# Designing a minibinder against a YciI family protein

The target is a YciI family protein from Reichenbachiella sp., and the sequence used may be a single domain of it.

Target sequence: MKTVYTISLVLVWFILSPIDLQAQGVASQPYRQYCFVELMPNDSIAFGEEEARSIQVRHMVNIRRMVEEKKLLLAGPFMDGGGLFILNTSQLDEARLWVDSDPAVMAGRFKYKIKLWITEKGLLSLESN

The site consists of a helix, with some neighbouring strand and loop residues. The binder is a 63-residue miniprotein that meets it mainly through its third and fourth helices.

Starting binder: MSKEEEFARRAKEFFPGNEEKALEAMRLYASGKIDEEEFLMRLSKAVDDPDDLARSPPPPFLR

Structure prediction before any mutation:
Amino acid sequence: MKTVYTISLVLVWFILSPIDLQAQGVASQPYRQYCFVELMPNDSIAFGEEEARSIQVRHMVNIRRMVEEKKLLLAGPFMDGGGLFILNTSQLDEARLWVDSDPAVMAGRFKYKIKLWITEKGLLSLESN
Amino acid sequence: MSKEEEFARRAKEFFPGNEEKALEAMRLYASGKIDEEEFLMRLSKAVDDPDDLARSPPPPFLR
Repeated sequence: MKTVYTISLVLVWFILSPIDLQAQGVASQPYRQYCFVELMPNDSIAFGEEEARSIQVRHMVNIRRMVEEKKLLLAGPFMDGGGLFILNTSQLDEARLWVDSDPAVMAGRFKYKIKLWITEKGLLSLESN
Repeated sequence: MSKEEEFARRAKEFFPGNEEKALEAMRLYASGKIDEEEFLMRLSKAVDDPDDLARSPPPPFLR
């Protein structure tokens, strides 16, 4: 029953990366860098009900696309508005390009901040079922 | 659990008061008759606040 829910997230981690980090000598590093993105509601803009629904839908479609493209590792809403992304890049300029293409950002629904974020190598791939 | 039983369970849990609207959308999407954007748009009309749609993730049996 519950296996259907977790397949898409698990499948993102199942595909092996062709990038061979041992060629750089950094494959032995205990930590890995990602771009952490905080998405924040933009209080300066109001949307009508229909437009707000359309923006939210297109935002969620974009999230699914970014997961499929292996650009987005984690995404989730905060219970009180906005949300976070963990992006599969350590390059701030690349992360900005990806987030700027989100329909919710383009419409001005969300503003964002990006920080380099470091975590123990392998921890993001440990979630199961 | 069959796909239909899972649809009914999710519709009851995440779209109370709008279960039939949600079920119709799930059936149409699962059969390929609507795309993901139309599916999510139909679900968004089955909740009062579109932000709540993010807490009711689409069924993982999407194509």

All structures and effects on binding here are computed, so they are presumably sensible estimates, but none has been measured. Each trial alters the best design so far, called the parent, and is compared with it.

## 1. What happens with alanine at position 50?

Pro50Ala scores far below the parent and is dropped. In the binder's fourth helix, Pro50 rests against the target's Ala52, Arg53 and Gln56. With alanine, no reliable binding arrangement is predicted. Proline's ring may supply both a close fit and a rigid backbone.

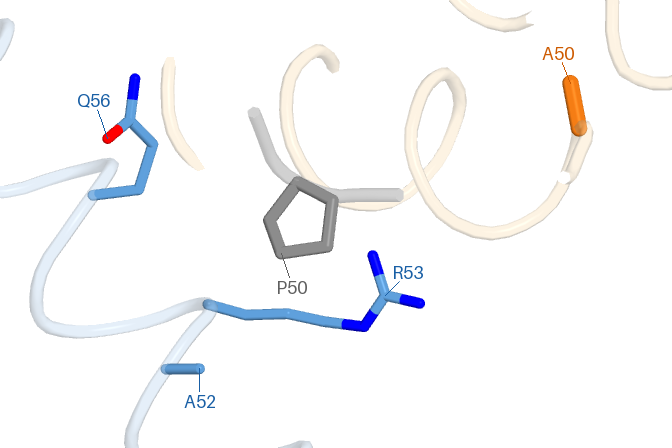
Pro50Ala overlaid on the parent's pose near target Ala52, Arg53 and Gln56, with the old side chain gray, the new one orange and target residues blue. Only one of the repeated predictions is pictured each time, with dashes for its possible hydrogen bonds; the text follows the consensus of the predictions, so the two can differ.

## 2. How does phenylalanine fare at position 40?

Leu40Phe ranks about level with the parent, which stays. Leu40, in the third helix, lies against the target's Val57 and Met60, and phenylalanine extends that contact to Val61 and Arg64. The binder shifts, however, gaining some contacts elsewhere and losing others, so the extra reach may simply be offset.

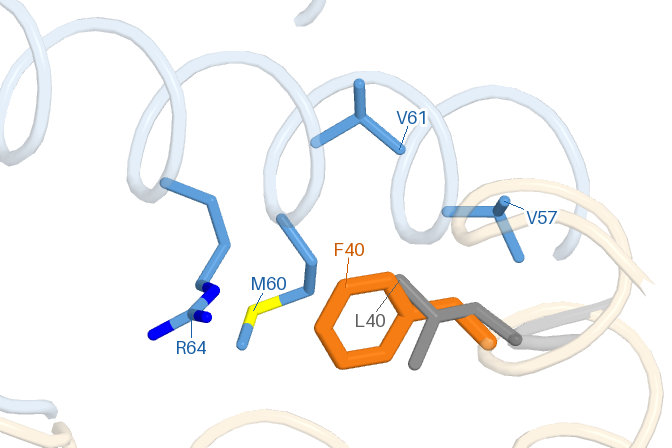
Leu40Phe beside target Val57, Met60, Val61 and Arg64.

## 3. What about glutamate at position 40?

Leu40Glu underperforms in silico and is set aside. Leucine's contact with target Val57 and Met60 gives way to an uncertain placement of the binder. Burying a charge against these greasy side chains is probably costly.

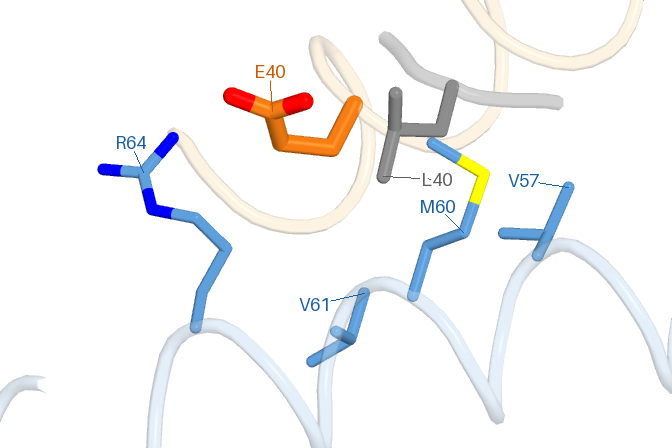
Leu40Glu overlaid on the parent's pose, near target Val57, Met60, Val61 and Arg64.

## 4. What does valine do at position 56?

Ser56Val outperforms the parent in silico and is carried forward. Neither side chain makes lasting contact with the target from this binder loop, so the contacts do not explain the gain. Branched valine might restrict the loop's motion.

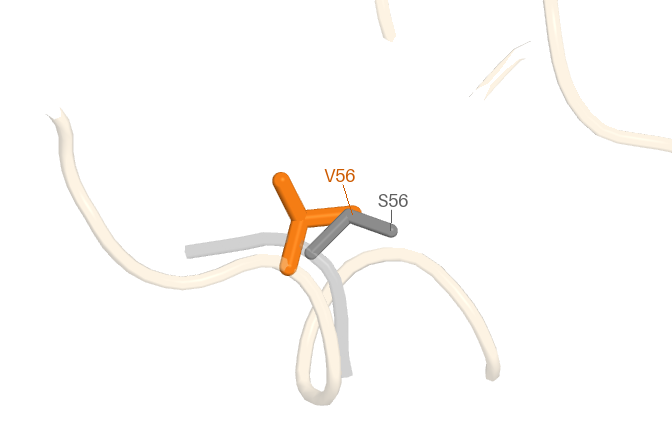
Ser56Val, with no target residue close enough to be drawn.

## 5. How does valine compare with alanine at position 54?

Ala54Val ranks lower and is not kept. Ala54, in the fourth helix, only grazes the target's Gln56, Met60 and Pro77. Valine presses on Met60 and Pro77, but the binder moves. Its bulk may displace the helix, and valine is also less suited to helices than alanine.

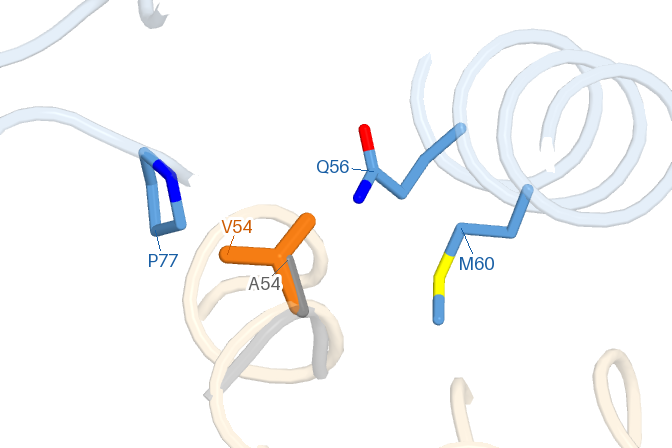
Ala54Val beside target Gln56, Met60 and Pro77.

## 6. What follows from swapping lysine for arginine at position 45?

Lys45Arg is expected to hurt binding greatly, so lysine stays. Lys45, in the third helix, just brushes the target's Arg53, and the variant has no dependable modelled pose. So faint a contact hardly explains the drop, though arginine's broader charged tip might crowd the target's own arginine.

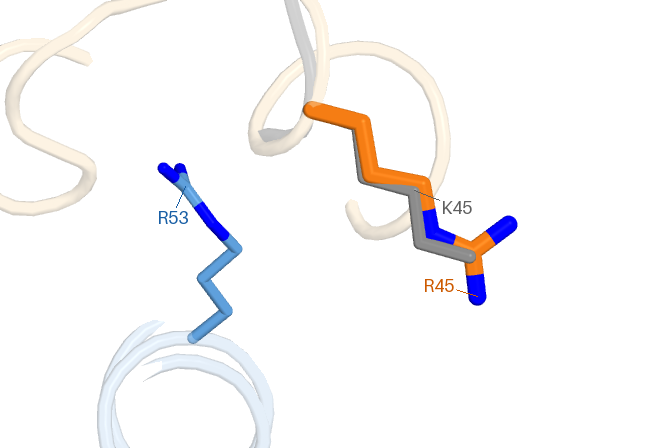
Lys45Arg overlaid on the parent's pose, near target Arg53.

## 7. What is the effect of valine at position 53?

Leu53Val scores far below the parent and is discarded. The binder's Leu53, in the fourth helix, leans on the target's Met60, whereas the valine variant cannot be placed with confidence. Valine is also hydrophobic, which suggests that leucine's length and shape matter.

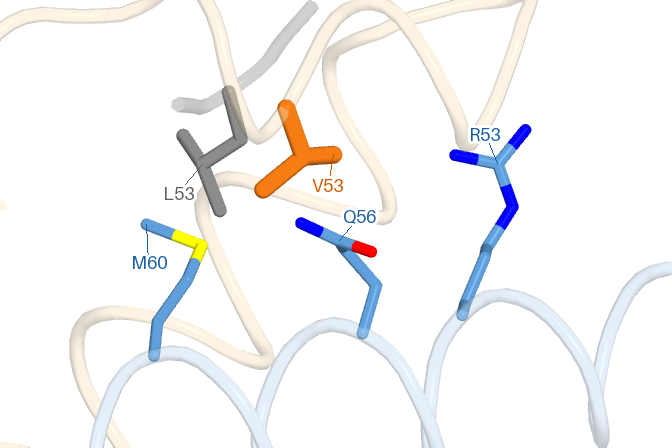
Leu53Val near target Arg53, Gln56 and Met60.

## 8. How do changes at positions 48 and 63 fare together?

Asp48Glu with Arg63Gln makes little difference in silico, and neither is kept. Both lie in binder loops. Residue 48 hydrogen-bonds to the target's Arg53 through its backbone, which glutamate does equally. Arg63 only skims the target's Arg64, and glutamine has no persistent contact, so the interface is scarcely altered.

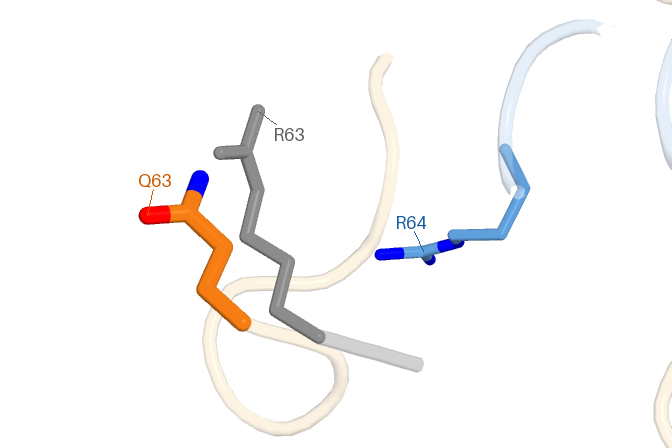
Arg63Gln near target Arg64.

## 9. How does phenylalanine fare at position 50?

Pro50Phe underperforms in silico, and the parent stands. Proline's seat against target Ala52, Arg53 and Gln56 is replaced by no clear pose. A larger hydrophobic ring apparently cannot substitute for proline's compact shape and backbone constraint.

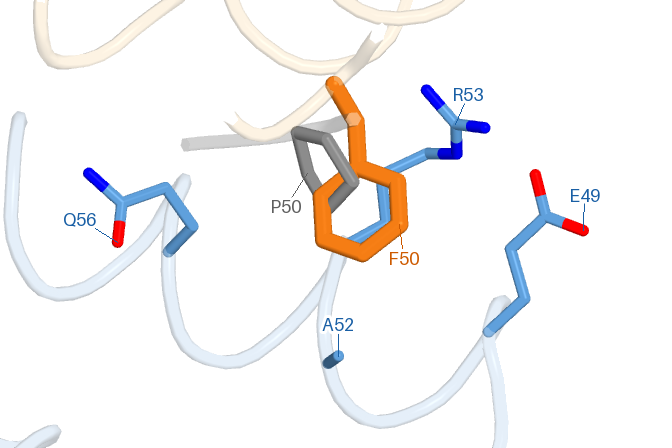
Pro50Phe near target Glu49, Ala52, Arg53 and Gln56.

## 10. What does glutamate at position 48 do alone?

Asp48Glu scores about the same as the parent and is not adopted. The binder shifts, but its backbone hydrogen bond to the target's Arg53 survives. Because that bond does not use the side chain, a slightly longer acid plausibly matters little.

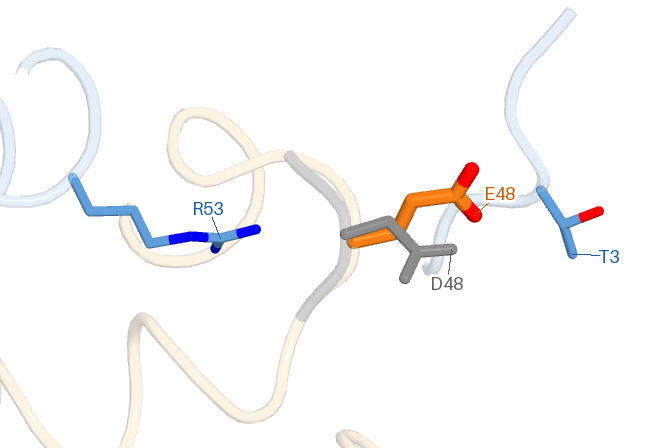
Asp48Glu near target Thr3 and Arg53, with the old binder overlaid on the new pose.

## 11. What happens with tryptophan at position 51?

Asp51Trp ranks far higher and becomes the parent. Asp51, in the fourth helix, forms a salt bridge with the target's Arg109. Tryptophan instead spreads across target Phe47, Ala52, Ile55, Gln56 and Arg109. Burying this largely nonpolar patch probably outweighs the ion pair.

Elsewhere, the binder's Lys45 settles against target Arg53, while its Val47 and Asp48 lose their backbone hydrogen bonds to that arginine. The binder's Met41 also leaves target Ser54.

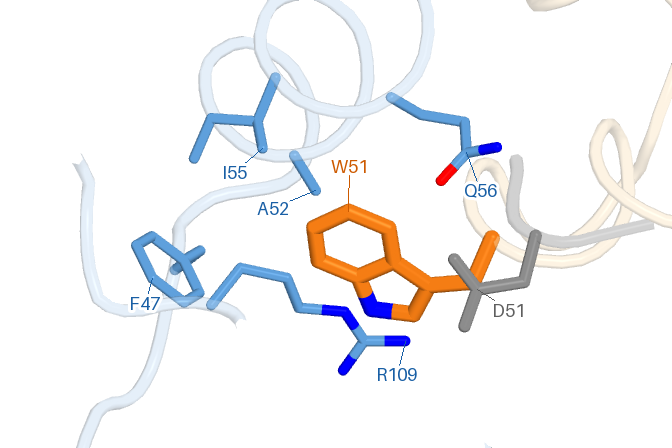
Asp51Trp beside target Phe47, Ala52, Ile55, Gln56 and Arg109.

## 12. What about methionine at position 50?

Pro50Met underperforms by a wide margin in silico and is dropped. In this parent, Pro50 sits on the target's Ala52 and Arg53, and methionine leaves the pose unresolved. A flexible hydrophobic chain seems a poor replacement for the rigid ring.

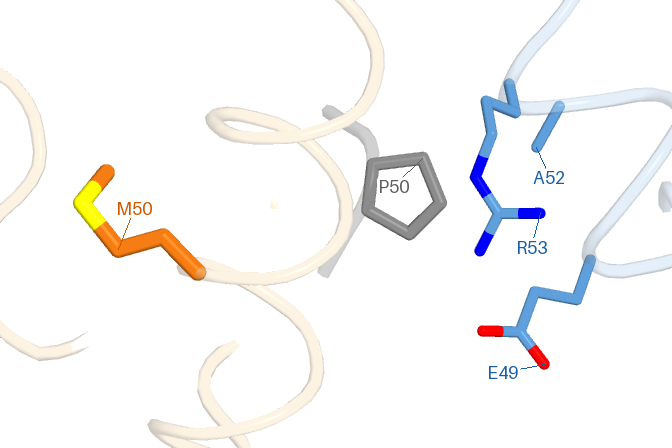
Pro50Met overlaid on the parent's pose, near target Glu49, Ala52 and Arg53.

## 13. How does glutamine do at position 50?

With Pro50Gln the design ranks much lower, so proline remains. The fit against target Ala52 and Arg53 again gives way to an unreliable prediction. Small, aromatic, flexible and polar replacements all fall short, pointing to proline's own geometry as the likely requirement.

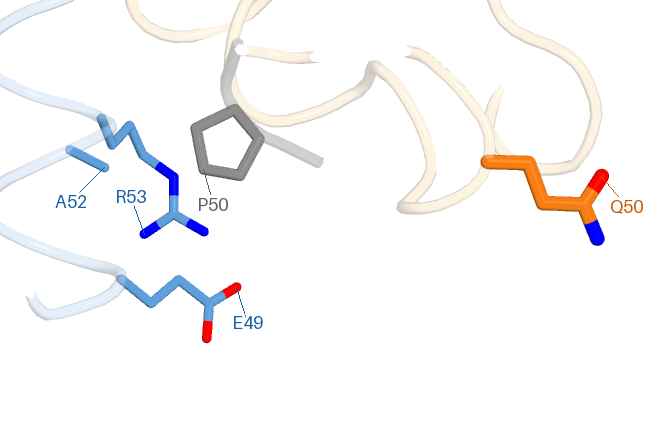
Pro50Gln overlaid on the parent's pose, near target Glu49, Ala52 and Arg53.

## 14. How does glutamate at position 40 fare in this parent?

Leu40Glu scores far below the parent and is rejected. Leucine still covers the target's Val57 and Met60, and with glutamate no convincing pose emerges. Even with the binder's Trp51 present, this patch appears to need a nonpolar partner.

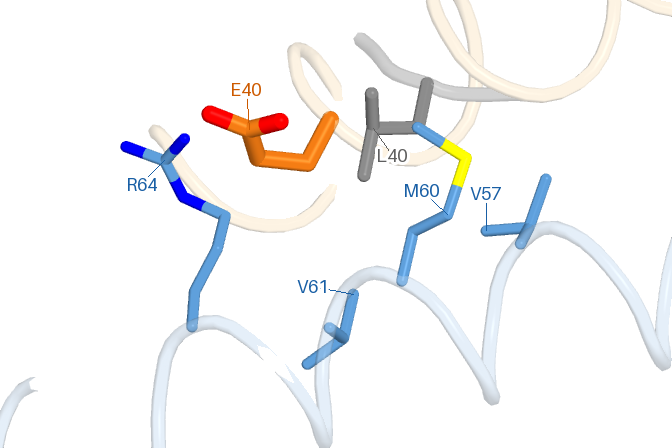
Leu40Glu overlaid on the parent's pose, near target Val57, Met60, Val61 and Arg64.

## 15. What is the effect of tyrosine at position 53?

Leu53Tyr is expected to hurt considerably and is not retained. Tyrosine keeps leucine's contact with target Met60 and adds Gln56. The binder's Val47 and Asp48 regain their backbone hydrogen bonds to target Arg53, while its Lys45 loses contact there. These contacts do not readily explain the drop, but since valine also underperforms, the space may be particular to leucine's shape.

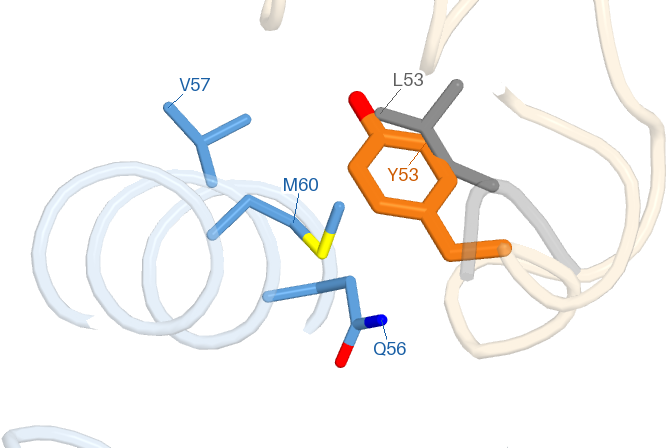
Leu53Tyr beside target Gln56, Val57 and Met60.

## 16. What does asparagine do at position 51?

Trp51Asn ranks far lower, and tryptophan stays. Asparagine hydrogen-bonds to the target's Arg109 but gives up the packing on Phe47, Ala52, Ile55 and Gln56. The binder's Met41 and Val47 recover earlier contacts, and its Lys45 leaves target Arg53. Polar bonding apparently cannot make up for the uncovered surface.

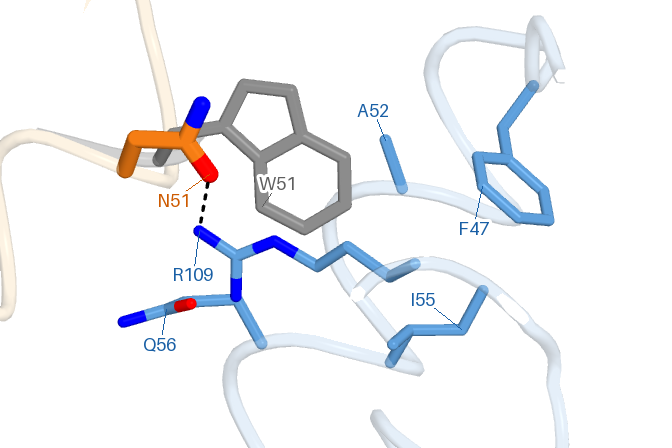
Trp51Asn near target Phe47, Ala52, Ile55, Gln56 and Arg109.

## 17. What about alanine at position 51?

Trp51Ala scores well below the parent, a large loss, and is discarded. Where tryptophan covers a broad patch, alanine scarcely reaches target Gln56 and Arg109. The binder's Met41, Val47 and Asp48 regain earlier contacts, and its Lys45 loses its own. This suggests that tryptophan's benefit comes from its large ring, beyond merely removing aspartate's charge.

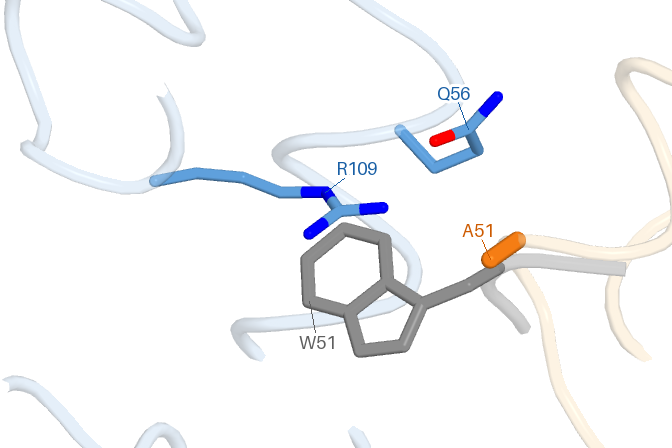
Trp51Ala near target Gln56 and Arg109, with the old binder overlaid on the new pose.

## 18. How do tyrosines at positions 55 and 62 fare together?

Arg55Tyr with Leu62Tyr outperforms the parent in silico, and both are kept. In the parent, the fourth helix's Arg55 only grazes target Pro77 and Met79. Tyrosine lies against both and hydrogen-bonds to the backbone of target Phe78. In the binder's tail, Tyr62 rests on target Arg64, which leucine hardly reaches. Aromatic rings commonly pair well with proline, methionine and arginine, but neither change is tried alone, so the credit cannot be divided.

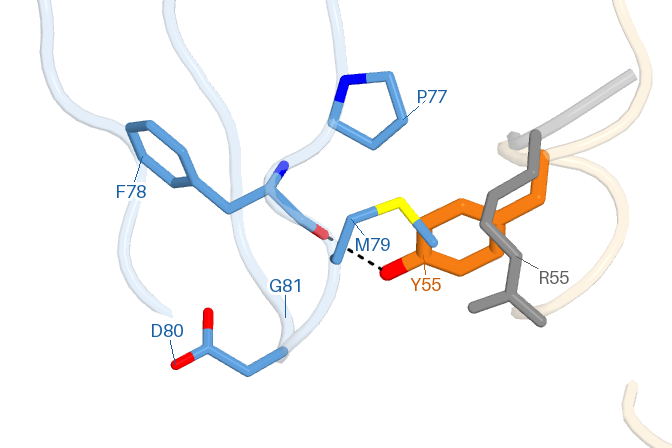
Arg55Tyr beside target Pro77, Phe78, Met79, Asp80 and Gly81.

## The resulting design

The best design overall carries Asp51Trp, Arg55Tyr, Ser56Val and Leu62Tyr. It ranks far above the starting binder, and its interface is predicted with confidence.

Final binder: MSKEEEFARRAKEFFPGNEEKALEAMRLYASGKIDEEEFLMRLSKAVDDPWDLAYVPPPPFYR

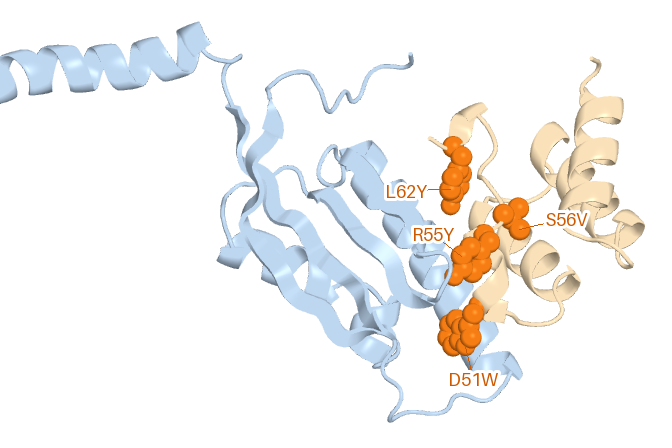
The whole final complex, with the target pale blue, the binder pale orange and side chains that differ from the start as orange spheres.

## What does this target want from a binder?

The predictions favor close nonpolar packing along the target's helix. Binder position 51 does best with tryptophan, covering target Phe47, Ala52, Ile55, Gln56 and Arg109. Position 50 calls for proline against target Ala52 and Arg53. Position 40 suits a hydrophobic residue, leucine or phenylalanine, over target Val57 and Met60, while position 53 prefers leucine on Met60. Position 54 favors small alanine beside target Pro77.

Around this core, the predictions favor the pair of tyrosines at binder positions 55 and 62, facing the target's Pro77 to Met79 stretch and Arg64 respectively. Valine at 56 is expected to help without steady target contact. The binder's Glu36 forms a salt bridge with target Arg64, and its Met41 and Ser44 engage target Arg53, though none of these is varied.

The changes to avoid, by these predictions, are replacing the binder's Pro50 or shrinking its Trp51, and placing glutamate at 40, arginine at 45, valine or tyrosine at 53, or valine at 54. Extra contacts alone do not ensure a higher rank, and the shape of each side chain appears to matter as much as its reach.